# An antibody Fv against Micromonosporaceae thioredoxin

The target was thioredoxin from Micromonosporaceae.

Target sequence: MTLLAYFSAPWCAPCRKFGPLLTAEAQARGLSVQRFDVDRDARTSAQNGITSVPTVLVWRDGQVVDRFGQLPPAALRERLEAACGR

Starting Fv, each chain numbered sequentially: VH: QVQLVQSGAEVKKPGSSVKVSCKASGGTLIIHAISWVRQAPGQGLEWMGWIFPLIRTDNYAQKFQGRVIITADESSNTAYMELNSLKSEDTAVYYCAKGLAADPGFPEGEYGLGFDIWGQGTMVTVSS VL: DIVLTQTPLSLPVSLGDQASISCRSSQSLVYSDGNTYLHWYLQKPGQSPKLLIYKVSNRFSGVPDRFSGSGSGTDFTLKISRVEAEDLGVYFCSQEYSKSLITFGAGTKLELK

Structure prediction before any mutation:
Amino acid sequence: MTLLAYFSAPWCAPCRKFGPLLTAEAQARGLSVQRFDVDRDARTSAQNGITSVPTVLVWRDGQVVDRFGQLPPAALRERLEAACGR
Amino acid sequence: QVQLVQSGAEVKKPGSSVKVSCKASGGTLIIHAISWVRQAPGQGLEWMGWIFPLIRTDNYAQKFQGRVIITADESSNTAYMELNSLKSEDTAVYYCAKGLAADPGFPEGEYGLGFDIWGQGTMVTVSS
Amino acid sequence: DIVLTQTPLSLPVSLGDQASISCRSSQSLVYSDGNTYLHWYLQKPGQSPKLLIYKVSNRFSGVPDRFSGSGSGTDFTLKISRVEAEDLGVYFCSQEYSKSLITFGAGTKLELK
């Protein structure tokens, strides 16, 4: 079971571009995305060691198997294909 | 559609513990945030905490910190709420409830839509 | 804690009446993303609560359009344009401005005169 945990904030300018890109690329691969706000979800953000936004955690079977910030489209696709292939 | 079915009513003595189960059917529990909410007889609703099993995170209302443990078991598709050091004031109906969750192939969902699915409730009576 | 104060606590009605229930928050529920995280639930006698309205004014799936929500900042209203027998029960407002602390109003019992 794979989940993309996407941490963002309303004050995050890079998140405005990256969020829609992440969602579209994840949807194309059947990957679930759960959005977290670093301020509304402060405890979840702290428990996951989130210090900057945007940040994506790839969860598989109760473990973080990948972690990345904003990526250009090609690099993002590569990460998401790896998330599907495992 | 996900359904949540809870374990049966319990009668407990003060100082003991209770563990209520919440089994999901028609969907996978661990991809959802599962909350526990209680309601004393004739009273309102009180949120106790939640667990998001897939990302191994939890949160507890300050009032219950140290007394409540919320867990989930993927193999049985069941969440649990354990309340320790019971007092007569803990007499209530305990509900599990599901919040927004992501599903495979689902567009990014808006987190924070409230509790869309509730269990039937479990009466816990604490008396001497 | 964010305190939600509902008024009235009991609202006697006749079937077909218009009903109005108030929920007042101790602080603004408007988050910096522009959303307002105030929800409404109905608990019918002997049943679990059910979601009616989320984020002030959005009707949840299957909720009849005689239910409407409105308000801003700290003051919120749930209206029922024409009360039916299945609408009787206790109405709760709830906030989730922060997911670290979710709170409910004390409830408003909608009951027959």
């Amino acid at each position: 079971m794979t989940l993309l945990a996407y941490f963002s904030a309303p004050w995050c300018a890079p998140c405005r571009k990256f969020g829609p890109l992440l969602t579209a690329e994840a949807q194309a691969r059947g990957l679930s995305v759960q959005r977290f706000d670093v301020d509304r979800d402060a405890r979840t953000s702290a428990q996951n060691g989130i210090t900057s936004v945007p940040t994506v955690l790839v969860w598989r079977d109760g473990q973080v198997v990948d972690r990345f910030g904003q990526l250009p489209p090609a690099a993002l696709r590569e990460r998401l294909e790896a998330a599907c292939g495992r | 559609q996900v359904q949540l079915v809870q374990s049966g009513a319990e009668v407990k003595k003060p100082g003991s513990s209770v563990k209520v189960s919440c089994k999901a059917s028609g969907g996978t529990l661990i991809i959802h945030a599962i909350s526990w909410v209680r309601q004393a007889p004739g009273q309102g609703l009180e949120w106790m905490g939640w667990i998001f099993p897939l990302i191994r995170t939890d949160n507890y209302a300050q009032k219950f910190q140290g007394r409540v443990i919320i867990t989930a078991d993927e193999s049985s598709n069941t969440a649990y709420m354990e309340l320790n050091s019971l007092k007569s004031e803990d007499t209530a109906v305990y509900y599990c409830a599901k919040g927004l969750a992501a599903d495979p192939g689902f567009p990014e969902g808006e987190y924070g839509l409230g509790f869309d699915i509730w269990g039937q409730g479990t009466m816990v009576t604490v008396s001497s | 804690d964010i305190v939600l104060t509902q008024t009235p606590l009991s609202l006697p009605v006749s079937l077909g009446d218009q009903a109005s229930i108030s929920c007042r928050s101790s602080q603004s529920l408007v988050y910096s993303d522009g959303n307002t995280y105030l929800h409404w639930y109905l608990q019918k006698p002997g049943q679990s609560p059910k979601l009616l309205i989320y984020k002030v004014s959005n009707r949840f799936s299957g909720v009849p359009d005689r239910f409407s929500g409105s308000g801003s900042g700290t003051d919120f209203t749930l209206k029922i344009s024409r009360v039916e027998a299945e609408d009787l029960g206790v109405y709760f407002c709830s906030q989730e401005y922060s997911k670290s602390l979710i709170t409910f109003g004390a409830g408003t019992k909608l009951e027959l005169k």

All complexes were computer models, and the binding outcomes drawn from them were predictions rather than measurements.

## Heavy-chain loops at the target's N-terminus and strands

The first trial, heavy Thr28Trp/Asp103His, was predicted to be harmless but no help, so the starting design remained the current lead. In CDR-H1, tryptophan lay against target Met1 as threonine had, and its larger ring found no new partner. In CDR-H3, Asp103 had only grazed target Ser32, and histidine made no lasting contact. Heavy Ala102 also let go of target Gln34.

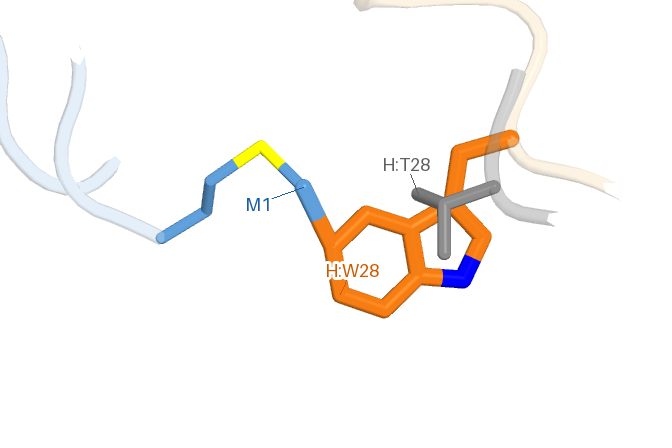
Heavy Thr28Trp beside target Met1, with the old side chain gray, the new one orange and the target blue. Here and below, any dashes link polar atoms that lie close in one sampled model; the text goes by what most predictions agree on, which may be fewer bonds.

Heavy Phe52Leu/Glu108Val was predicted to improve binding and became the current lead. In CDR-H2, Phe52 had touched target Leu3, Gln34 and Phe36, whereas leucine kept only Phe36. In CDR-H3, valine gave up glutamate's salt bridge to target Arg35 but rested against that residue and Thr23. Heavy Ala102 left target Gln34, while heavy Gly109 gained a backbone-to-backbone hydrogen bond with target Val33. CDR-H3 may have settled better along the strand, though neither substitution could be credited alone.

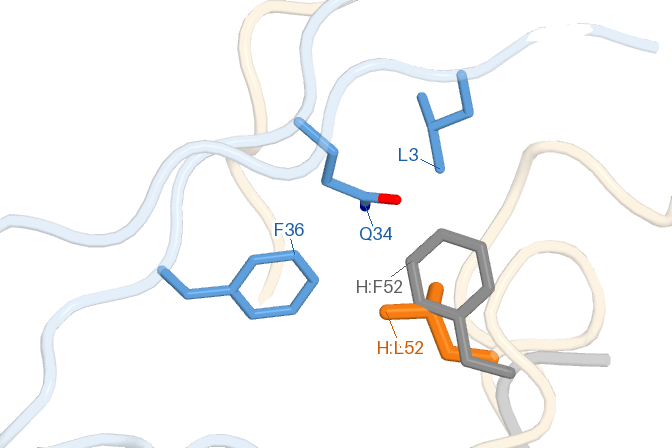
Heavy Phe52Leu with target Leu3, Gln34 and Phe36.

## The light chain around target Arg40, and heavy position 52

Light Tyr31Asn/Tyr97His came out far behind in the prediction and was dropped. Tyr31, in CDR-L1, had covered target Pro10, Asp37, Asp39 and Arg40, hydrogen-bonding to Asp37 and the Arg40 backbone. Tyr97, in CDR-L3, had bonded to target Arg40 through its own backbone. The variant could not be placed reliably on the target, so its contacts were unknown. Losing the broad ring at light 31 was one plausible cause.

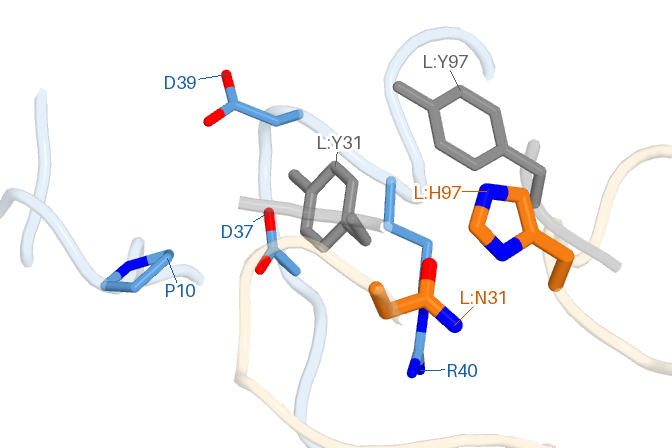
Light Tyr31Asn/Tyr97His with target Pro10, Asp37, Asp39 and Arg40.

Predicted affinity was lower for heavy Leu52Glu with light Tyr37Leu/Ser98Leu, and the current lead stood. Heavy Glu52 added a hydrogen bond to target Gln34 but put a charge against the nonpolar ring of Phe36, possibly at a cost. Light Leu37 touched target Arg40 as tyrosine had, and light Leu98 met it more fully than serine. Elsewhere, heavy Asp58 lost its backbone hydrogen bond to target Arg43.

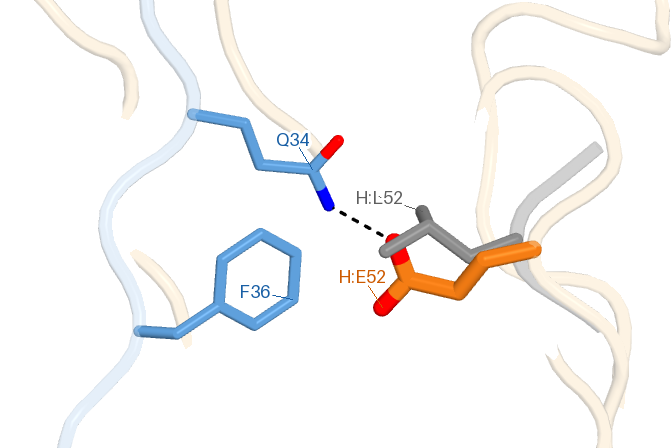
Heavy Leu52Glu with target Gln34 and Phe36.

## The sheet around target Phe36 and Trp59, and its flanking loops

Heavy Leu54Phe/Ile55Phe gave a far better predicted binder, which took over as the current lead. In CDR-H2, Leu54 had reached only target Leu3, while Phe54 also met Met1 and Trp59. Ile55 had touched target Phe36 and Trp59, and Phe55 extended that to Leu3, Ala5 and Gln34. The neighbouring rings probably covered this largely hydrophobic surface more completely than the smaller, branched side chains.

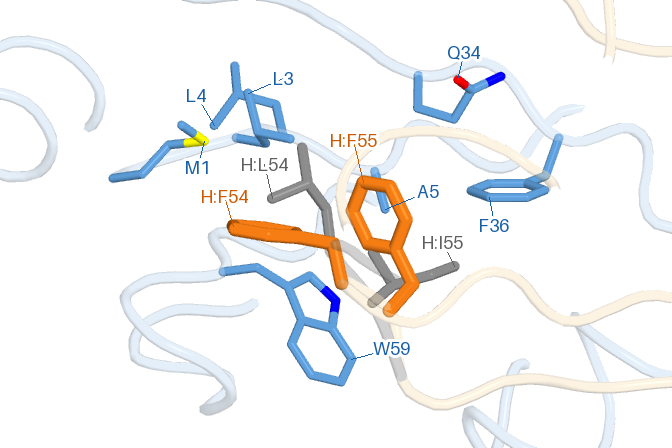
Heavy Leu54Phe/Ile55Phe with target Met1, Leu3, Ala5, Gln34, Phe36 and Trp59.

Heavy Leu52Phe/Phe55Ile with light Tyr97Pro was predicted to impair binding severely and was discarded. Heavy Phe52 regained target Leu3 and Gln34, but heavy Ile55 withdrew from both and from Ala5. Light Pro97 lost the backbone hydrogen bond to target Arg40. Proline lacks an amide hydrogen and restricts loop shape, so the harm could have arisen in either chain.

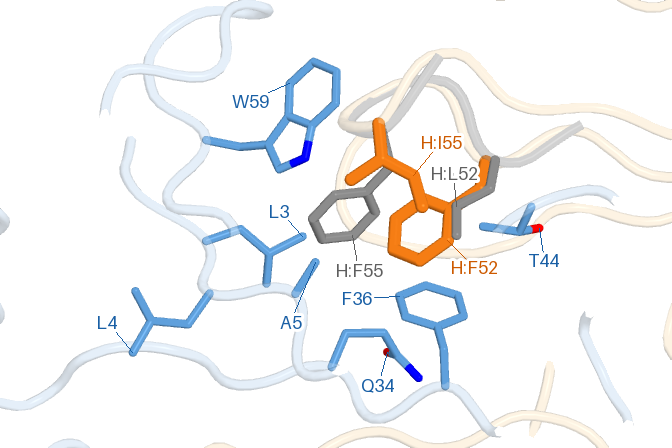
Heavy Leu52Phe/Phe55Ile with target Leu3, Ala5, Gln34, Phe36 and Trp59.

Heavy Tyr111Phe with light Ser32Tyr/Tyr37Arg fell far behind the current lead in the prediction. Heavy Tyr111 had leaned on target Phe36, whereas phenylalanine merely brushed Gln34. Light Tyr32 kept serine's contact with target Pro10, adding Ala9 and a hydrogen bond to Ser8. Light Arg37 lost tyrosine's contact with target Arg40, perhaps through charge repulsion. The whole Fv shifted, and heavy Phe55 came away from target Phe36.

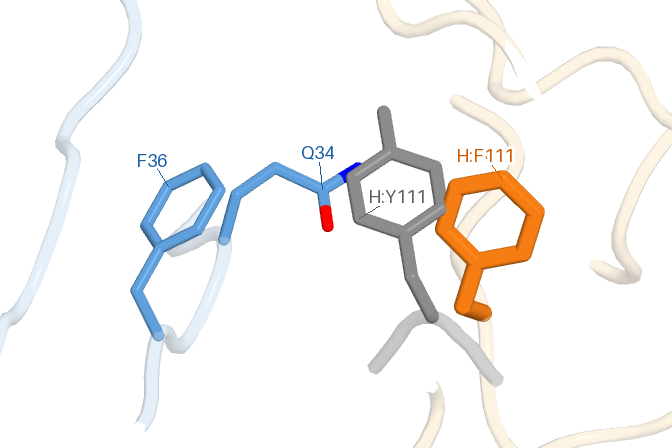
Heavy Tyr111Phe with target Gln34 and Phe36.

Heavy Phe55Leu/Gly109Ile was predicted to be harmful and was not kept. Leucine held target Ala5 and Phe36 and reached Asn48, but gave up Leu3, Gln34 and Trp59. Heavy Ile109 preserved glycine's backbone hydrogen bonds to target Val33 and Arg35 and added contact with Gln34. Reduced coverage by heavy 55 therefore seemed the likelier cause.

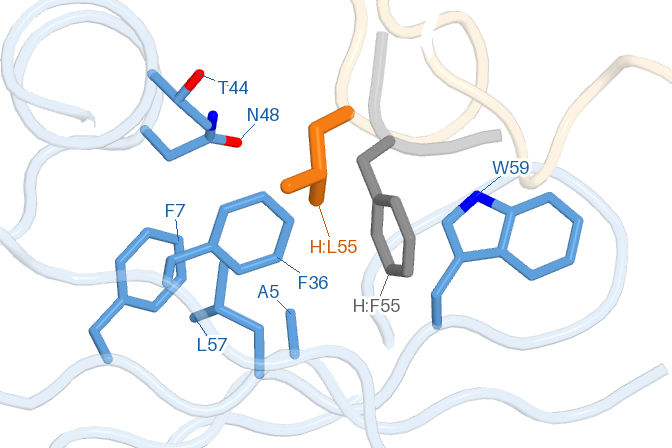
Heavy Phe55Leu with target Ala5, Phe36, Asn48 and Trp59.

With heavy Phe55Met/Arg56Ile, predicted affinity was much lower, leaving the current lead in place. The flexible methionine retained target Ala5, Phe36 and Trp59 but missed Leu3 and Gln34. Heavy Ile56 stayed against target Trp59, exchanging arginine's hydrogen bond to the Gly62 backbone for one from its own backbone to Asn48. Hydrophobic character alone was apparently not enough here.

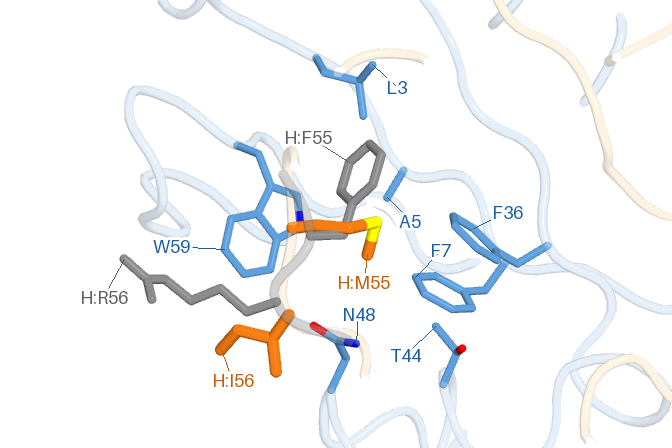
Heavy Phe55Met/Arg56Ile with target Leu3, Ala5, Phe36, Asn48 and Trp59.

Heavy Phe55Leu/Gly109Ile/Tyr111Pro was a poorer predicted binder and was set aside. Leucine again lost target Leu3, Gln34 and Trp59, this time forming a backbone hydrogen bond to Asn48, and isoleucine behaved as before. Proline touched target Gln34 as well as tyrosine's partner, Phe36, but did not rescue the other two substitutions.

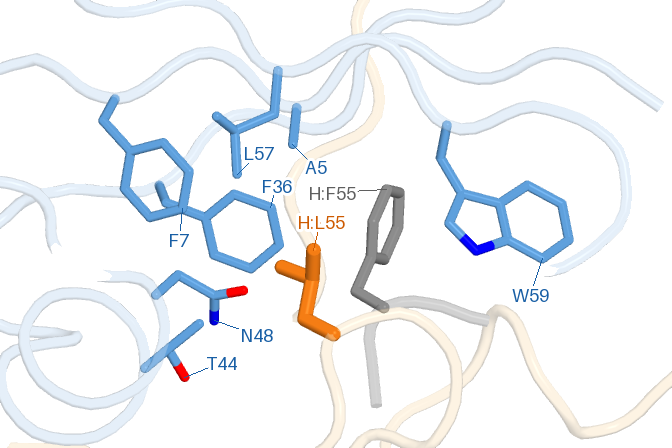
Heavy Phe55Leu with target Ala5, Phe7, Phe36, Asn48 and Trp59.

Heavy Phe54Gly/Val108His was predicted to be very harmful and was dropped. Without a side chain, heavy 54 lost target Met1 and only skimmed Leu3 and Trp59. Heavy His108 lost valine's contact with target Thr23 and scarcely reached Val33. Uncovering the hydrophobic patch probably mattered, and a new salt bridge from heavy Asp103 to target Arg35 did not compensate.

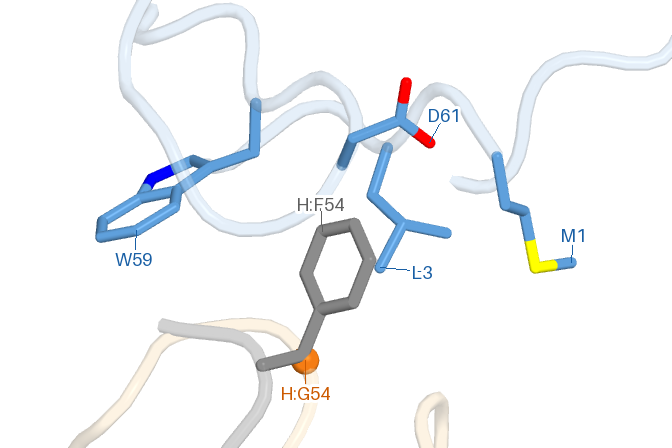
Heavy Phe54Gly with target Met1, Leu3, Trp59 and Asp61.

Heavy Phe55Trp with light Ser32Thr came out behind the current lead in the prediction. Tryptophan kept all of phenylalanine's partners and added target Leu4, while threonine met target Pro10 as serine had. These local contacts did not explain the decline. The bulkier ring may have displaced other residues, since heavy Asp58 lost its hydrogen bond to target Gln47 and heavy Glu110 its salt bridge to target Arg35.

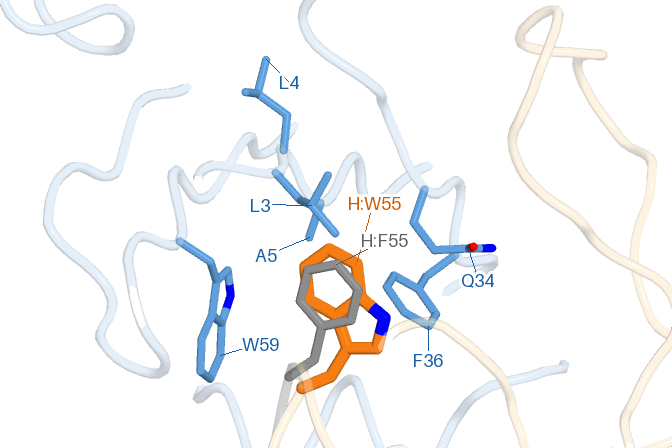
Heavy Phe55Trp with target Leu3, Leu4, Ala5, Gln34, Phe36 and Trp59.

Heavy Arg56Tyr with light Asp33Gly was predicted to impair binding greatly and was not carried forward. Tyrosine lay against target Trp59 and Gly62 but lacked arginine's hydrogen bond to the Gly62 backbone. Glycine all but lost aspartate's contact with target Pro10 and may have loosened CDR-L1. Heavy Asp58 again lost its bond to target Gln47, and heavy Asn59 parted from target Arg43.

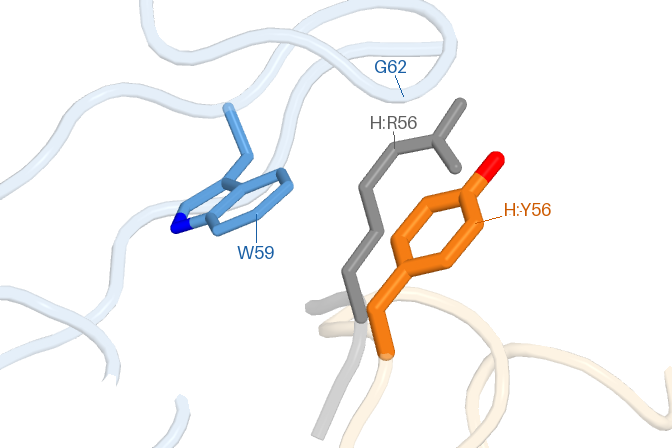
Heavy Arg56Tyr with target Trp59 and Gly62.

## The target helix from Ala42 to Asn48

Predicted affinity was higher for heavy Thr57Ser with light Lys99Arg/Ser100Asp, which became the current lead. Heavy Ser57 kept threonine's hydrogen bonds to target Thr44 and Gln47. Light Arg99 kept lysine's backbone bond to target Arg40 and salt bridge to Asp41. Light Ser100 had made no stable contact, whereas aspartate lay against target Arg43 and hydrogen-bonded to the backbone of Ala42 and Arg43. A carboxylate suits the free amide groups at the start of a helix, making this a plausible source of the gain, though it was never tested alone.

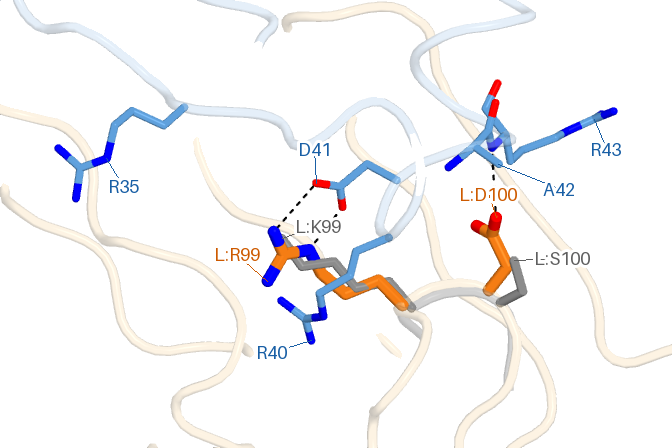
Light Lys99Arg/Ser100Asp with target Arg40, Asp41, Ala42 and Arg43.

Heavy Ser57His/Phe106His was a far poorer predicted binder and was discarded. Heavy His57 hydrogen-bonded to target Gln47 and Asn48 but no longer to Thr44, and heavy Asp58 lost its bond to Gln47. The ring may have crowded the helix. Heavy Phe106 had hardly reached target Ser32, and the backbone hydrogen bond that histidine formed there did not offset the harm.

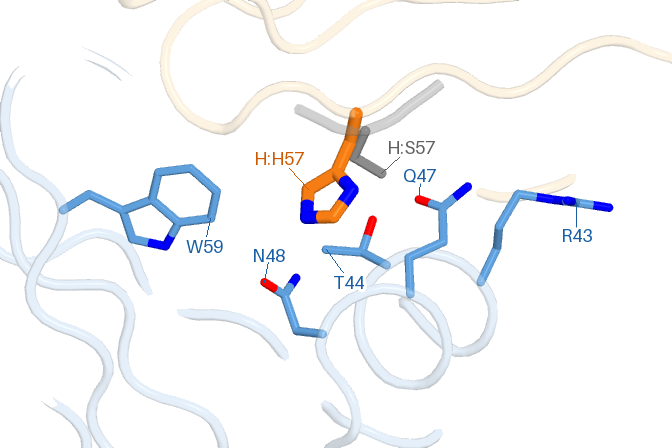
Heavy Ser57His with target Arg43, Thr44, Gln47 and Asn48.

## The interface as a whole

The best design carried heavy Phe52Leu/Leu54Phe/Ile55Phe/Thr57Ser/Glu108Val and light Lys99Arg/Ser100Asp. It was a far better predicted binder than the starting Fv, with a confidently modelled interface.

Final sequence: VH: QVQLVQSGAEVKKPGSSVKVSCKASGGTLIIHAISWVRQAPGQGLEWMGWILPFFRSDNYAQKFQGRVIITADESSNTAYMELNSLKSEDTAVYYCAKGLAADPGFPVGEYGLGFDIWGQGTMVTVSS VL: DIVLTQTPLSLPVSLGDQASISCRSSQSLVYSDGNTYLHWYLQKPGQSPKLLIYKVSNRFSGVPDRFSGSGSGTDFTLKISRVEAEDLGVYFCSQEYSRDLITFGAGTKLELK

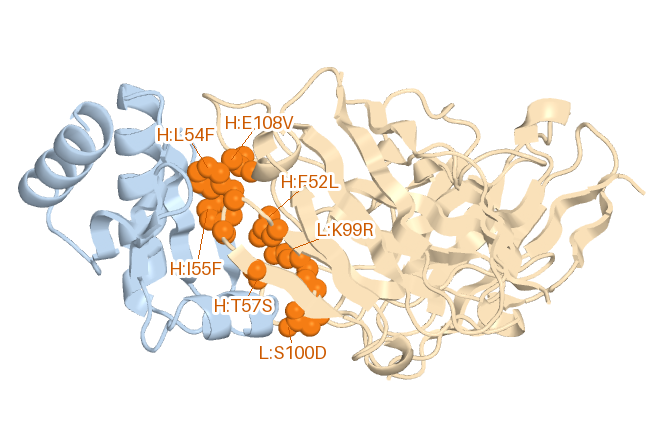
The final complex, with the target pale blue, the binder pale orange and the side chains that differ from the start as orange spheres.

The predictions favored phenylalanine at heavy 54 and 55, covering the target's Leu3, Phe36 and Trp59 patch, with leucine at heavy 52 and arginine at heavy 56. Along the target helix, they favored a small hydroxyl side chain at heavy 57 and aspartate at heavy 58 and light 100. Around target Arg40 and Asp41, they favored tyrosine at light 31 and 37, an intact backbone hydrogen bond at light 97 and a positive charge at light 99.

Because substitutions were always combined, these preferences were inferences. The predictions disfavored designs with an aliphatic side chain or tryptophan at heavy 55, glycine at heavy 54, histidine at heavy 57, proline at light 97, or a new charge at heavy 52 or light 37. Added contacts did not reliably help, and every trial that broke the hydrogen bond between heavy Asp58 and target Gln47 had lower predicted affinity.